Minibinder variants against a Flavobacteriales acyl carrier protein

An exposed methionine marked the binding site on this acyl carrier protein from Flavobacteriales. It lay in a hydrophobic helical patch flanked by acidic residues, and the binder was a helical miniprotein of 79 residues. All structures and outcomes here were computed predictions, not laboratory measurements.

Target sequence: MITIEAFIEKLEEEFEDIEKGTLHPDFDYRKIENWGSMHALIIIALVDTEFDISLSGSDLQNTQTINDLYKVIETKMKASD

Starting binder: SLRRGARVIREIFAIAGLPEDDARESIGIYSRGELDQAVARMGELAASHYAREHPDPGLTRRLRRAFETLAMRRLRRAQ

The predicted pose of the binder on its target:
């Protein structure tokens, strides 16, 4: 499993209009400028590809920070057979 | 199964905030066994909708790619 720092780097790469160094583990990811459904989809797709984990819309609704999301991913990976 | 695939398509469209009618069109293609065509149509519909609201071609292109990747991966698992 990649580190949270590497995950943040991948998020910054996917959101082309975000300056490098803007995101951090305690960042409320809905505070991304012009946050909308396309950002949610990009995150879900990245997590599916990077971790082989299927996030739902409610998984995003129930988390606030990047660290919260990373912990949800970690938990799903540990529960996965 | 066709039932699981249809659910996947509706869920992805709901996450993306895209119209139900477009999801239904894509489900129709999927139901005929044309997975690649269904995913391509889903990506085209997503890109078309977001281009109207966000004139940033780079972000729209990334969204389309993400949408198609997610759709293909989840629909393959639903089969």

At the start, binder helix 4 laid L59, L63, A66, F67 and L70 along the target's M38, L41, I42, I44 and A45, joined by I15 from helix 1 and Y50 from helix 3. On one flank, binder R62 paired with target E16. On the other, binder R73, R74 and R77 gathered around target D48.

Design 1. The predicted outcome of G17H with R62Y was a loss of binding. In a binder loop, histidine rested against target S37, which glycine had only grazed. On helix 4, tyrosine gave up the arginine's salt bridge to target E16 and hydrogen bond to the E13 backbone, instead bonding to E14 and touching I42. Losing a charge pair on this acidic flank may have been the cost, but the two changes were not separated.

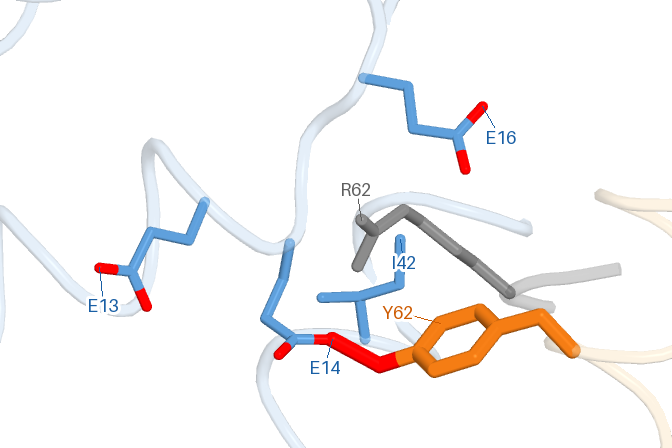
R62Y near target E13, E14, E16 and I42, with the old side chain gray, the new one orange and target residues blue. These views use one predicted model apiece and draw its polar contacts as dashes; some don't hold up in repeat predictions, and the text doesn't count them.

Design 2. With L59M and F67A, both on helix 4, the modelled complex seemed more tightly bound. Leucine had lain against target M38, whereas the longer, flexible methionine reached F15 and H39. Alanine surrendered most of the phenylalanine's contact with target L41, while binder A16 and L18 settled against M38, and binder L63 against I42. Either the added reach or the removal of a bulky ring could have improved the fit. This became the working design.

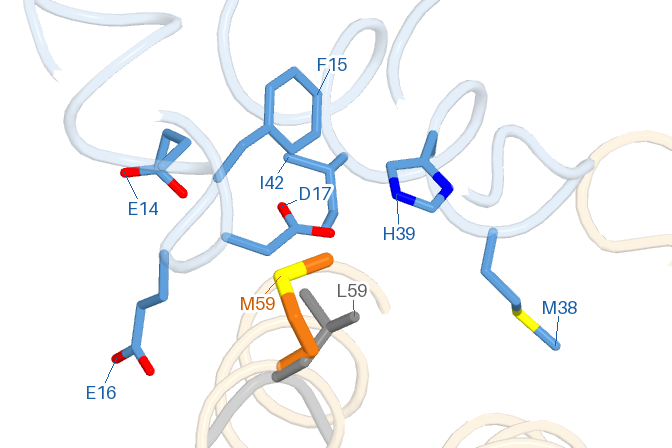
L59M with target residues including F15, M38 and H39.

Design 3. L63E with R74D was expected to weaken the complex greatly, and the binder could not be placed reliably. On helix 4, L63 had covered target M38 and I42, while R74 had paired with D48, touched S54 and bonded to the L55 backbone. A carboxylate on a hydrophobic patch and another facing an aspartate were both plausible causes.

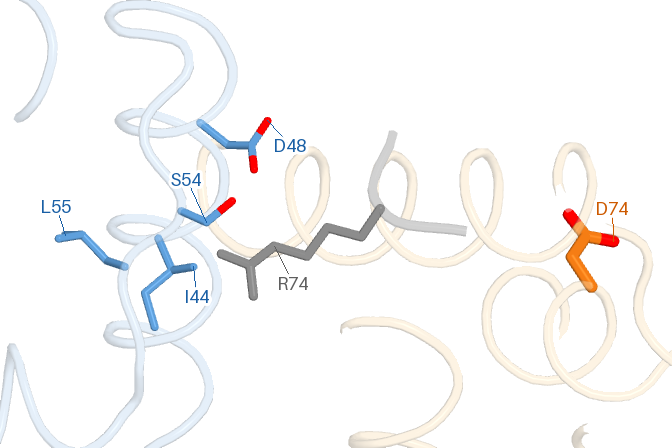
R74D laid onto the earlier design's pose, beside target I44, D48, S54 and L55.

Design 4. According to the structural model, Y50F with R73K decreased binding. Phenylalanine on helix 3 still met target M38. Lysine kept the salt bridges to target D48 and D52 and the bond to the D48 backbone, though it no longer touched T49. Elsewhere, binder A16 and L18 left M38, and binder M59 shifted from H39 to M38. These conservative changes seemed to alter how the binder sat, but neither could be blamed alone.

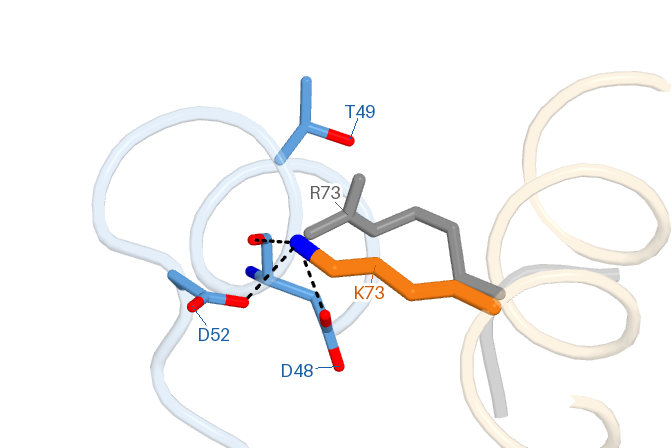
R73K beside target D48, T49 and D52.

Design 5. The computed outcome of R62Y with R74N was a large loss of binding, with no dependable bound arrangement. Binder R62 had engaged target E13, E14 and E16, and R74 had held D48 at the opposite end. Removing a positive charge from both acidic flanks probably left helix 4 poorly anchored.

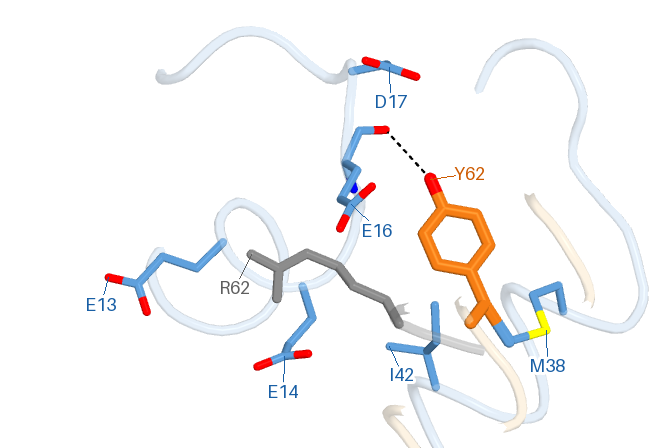
R62Y with target residues including E13, E14 and E16.

Design 6. With A46F and R74N, the predicted complex seemed more loosely bound. On helix 3, alanine had scarcely reached target M38, and phenylalanine now leaned on L41. Asparagine made a hydrogen bond to target D48 but lacked the arginine's salt bridge and its contacts with S54 and L55. Binder L63 also lost target I42. The new ring may have failed to repay those losses, or may itself have disturbed the fit.

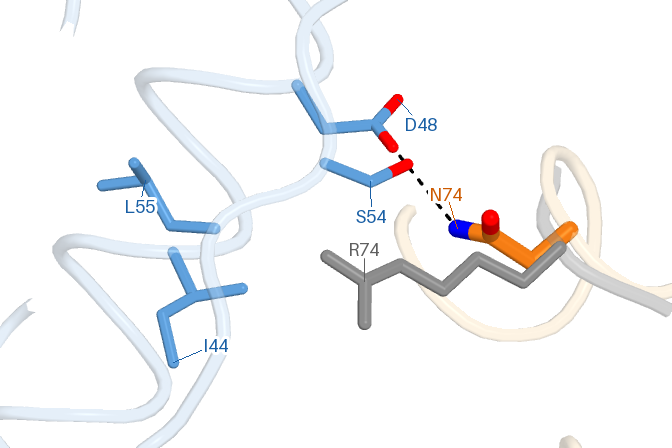
R74N beside target I44, D48, S54 and L55.

Design 7. H49A was expected to leave the complex essentially unchanged. Histidine and alanine at this helix 3 position both merely brushed target M38, so there was apparently little to lose.

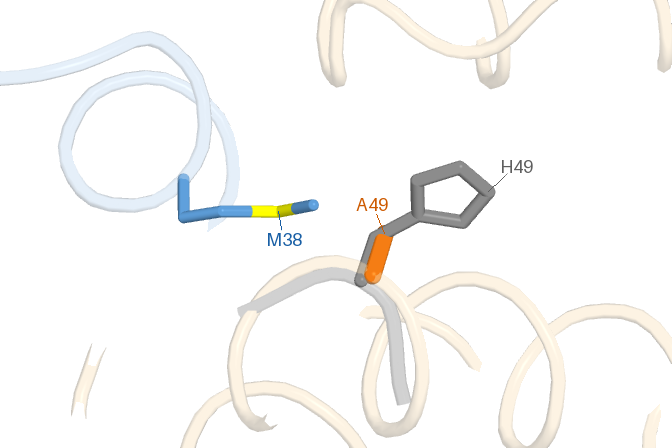
H49A beside target M38.

Design 8. In the model, R73Y decreased binding sharply, leaving no trustworthy placement of the binder. The arginine had formed salt bridges with target D48 and D52, bonded to the D48 backbone and touched T49. A neutral, rigid ring was presumably a poor partner for these carboxylates, despite its hydroxyl.

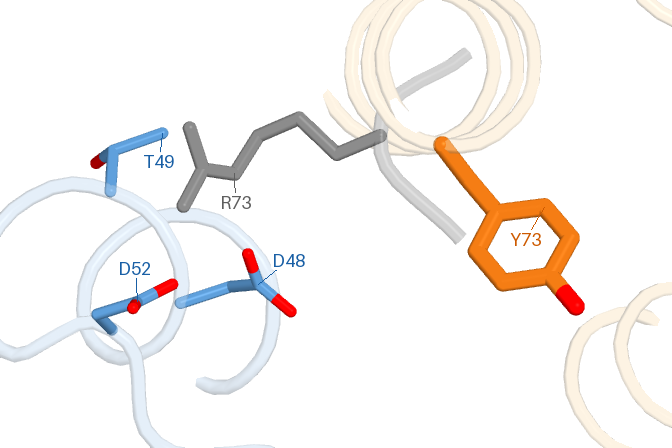
R73Y laid onto the earlier design's pose, beside target D48, T49 and D52.

Design 9. The predicted outcome of R73M was a large loss of binding, again without a reliable complex. Methionine was long and flexible like arginine, but offered target D48 and D52 neither a charge nor a side-chain hydrogen-bond donor. Together with the tyrosine result and the milder loss in the lysine design, this suggested that positive charge mattered here.

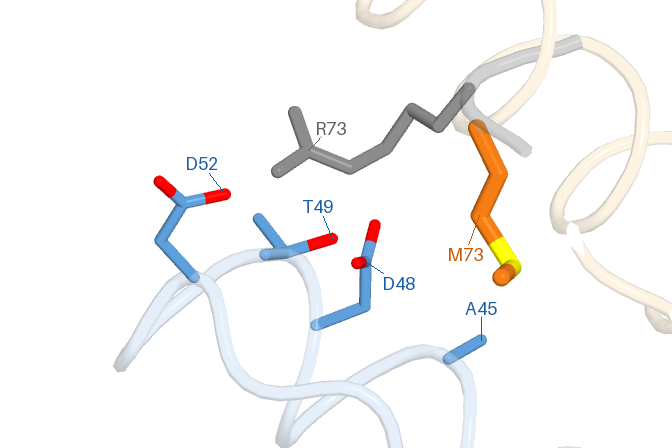
R73M beside target A45, D48, T49 and D52.

Design 10. With M59Q, the modelled complex seemed more tightly bound. Methionine had rested against target F15 and H39. Glutamine kept F15, touched E16 and M38, and hydrogen-bonded to the backbone of E14 and E16. Its amide probably suited the backbone groups available where the target's helix gave way to a loop, outweighing the loss of the contacts that binder A16, L18 and L63 had gained in design 2. The working design now carried Q59 and A67.

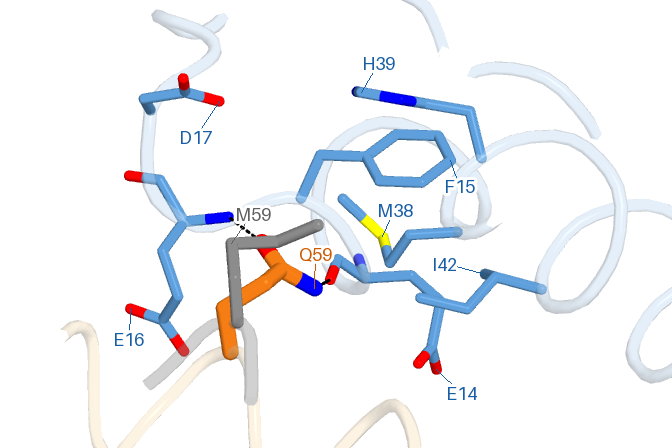
M59Q with target residues including E14, F15, E16, M38 and H39.

Design 11. I15L with A66Y was expected to weaken the complex. On helix 1, leucine retained target L41 and I44 but lost A40. On helix 4, tyrosine kept alanine's contact with target I42, added A45 and L46, and bonded to E14. Around it, binder R62 and R65 gained salt bridges to E14, but R62 lost the E13 backbone and binder D56 approached the like-charged E16. That repulsion, or a poorer fit at position 15, may have outweighed the added contacts.

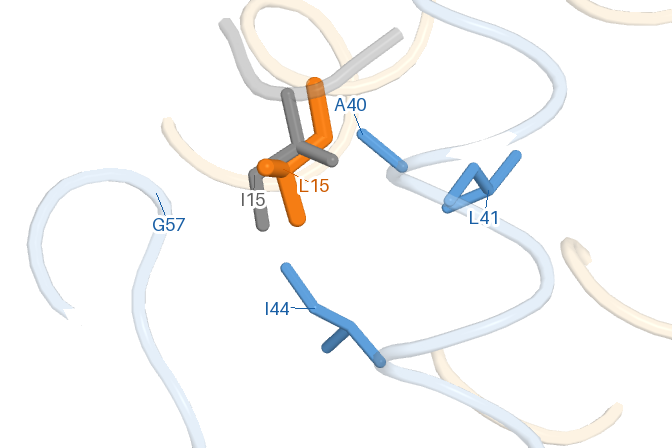
I15L beside target A40, L41, I44 and G57.

Design 12. According to the model, H49A with L63V left binding about the same. Alanine skimmed target M38, where histidine had made no lasting contact, and the shorter valine kept M38 but lost L41. Binder A16, L18 and A46 closed in on M38 as Q59 left it, perhaps compensating. Neither change was kept.

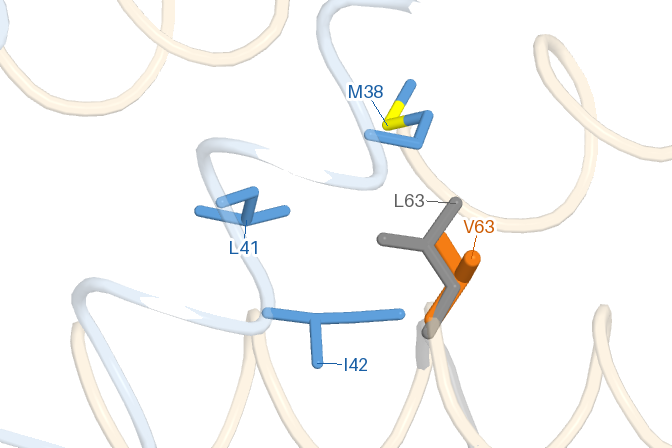
L63V beside target M38, L41 and I42.

Design 13. The computed outcome of L63V alone was no real change in binding. Valine again lost target L41, and the same rearrangement followed around M38, so it had not required H49A. A smaller hydrophobic side chain seemed tolerable here, though the working design retained leucine.

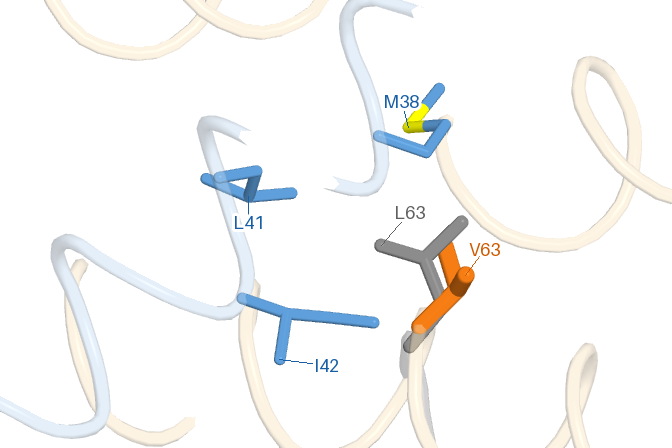
L63V with target M38, L41 and I42.

Design 14. With H49A alone, the predicted complex seemed more loosely bound. Alanine again only skimmed target M38. Binder Q59 lost M38, while binder A16 gained it and L63 gained target I42. The contacts did not explain the result, since Q59 had also left M38 without penalty in designs 12 and 13.

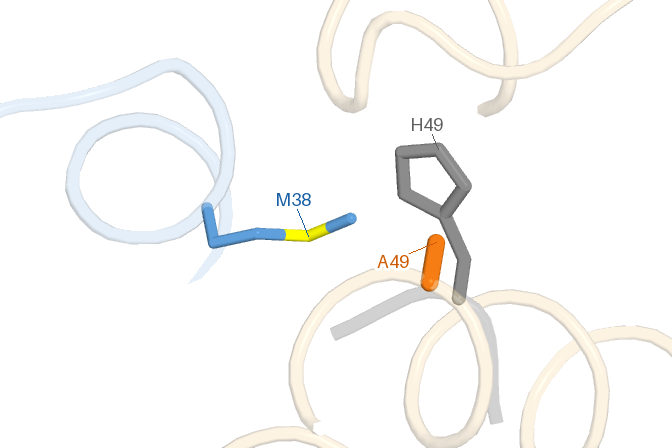
H49A near target M38.

Design 15. R77G was expected to leave the complex about as stable as before. Glycine, near the end of helix 4, gave up salt bridges to target D48 and D52 and a hydrogen bond to S54. Binder R73 and R74 may already have satisfied this acidic patch, making R77 dispensable. The change was not carried forward.

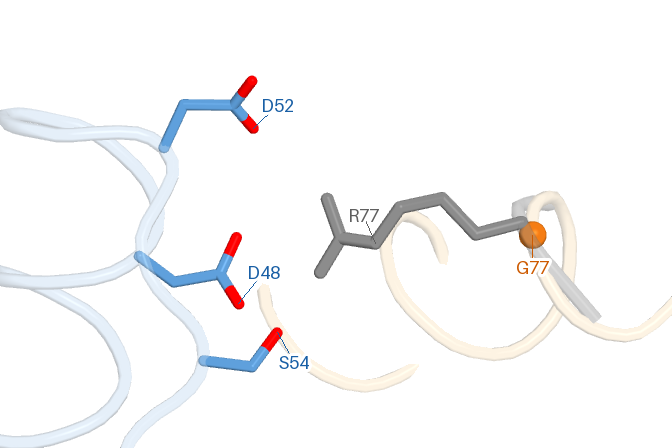
R77G beside target D48, D52 and S54.

Design 16. In the model, G58Y with Q59F decreased binding. Early in helix 4, tyrosine lay against target E16, which glycine had hardly reached. Phenylalanine contacted target F15, M38, H39 and I42, but could not make glutamine's hydrogen bonds to the E14 and E16 backbone. Their loss was a likely cause, although the tyrosine may have contributed.

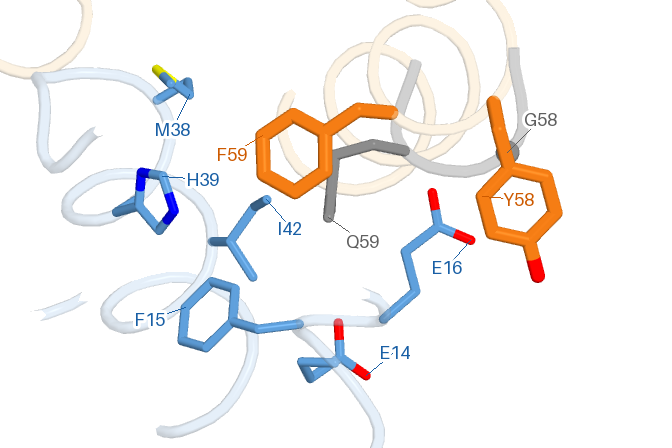
Q59F and G58Y beside target E14, F15, E16, M38, H39 and I42.

The best overall was design 10, which differed from the start by L59Q and F67A. It was predicted to bind far better than the start, and its interface was modelled with confidence.

Final binder: SLRRGARVIREIFAIAGLPEDDARESIGIYSRGELDQAVARMGELAASHYAREHPDPGQTRRLRRAAETLAMRRLRRAQ

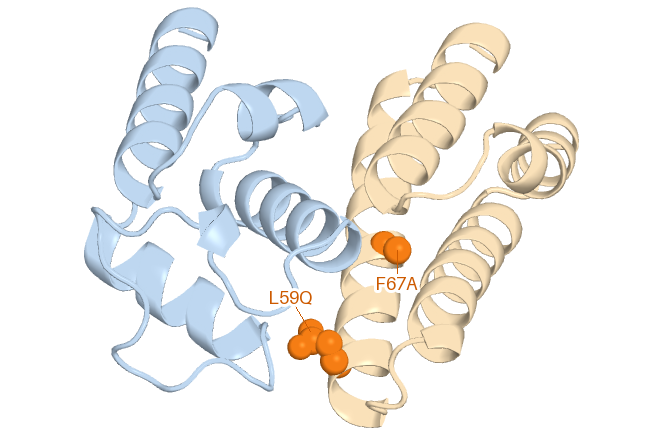
The whole final complex, with the target pale blue, the binder pale orange and the side chains that differ from the start as orange spheres.

The predictions favored a hydrophobic centre held between polar anchors. Binder I15, Y50, L63, A66 and L70 covered the target helix from M38 to A45, with valine tolerated at 63. Alanine at 67 belonged to the best design but was never tested alone. On one flank, the preference was for glutamine at 59, bonding to the target's backbone, and probably arginine at 62, facing E16. On the other, arginine at 73, facing target D48 and D52, was the clearest requirement, while arginine at 74 was supported only by paired changes and R77 appeared dispensable. The predictions argued against neutral residues at 73 and, less directly, against acids at 63 or 74 and added aromatic bulk at 46, 58, 59, 62 or 66.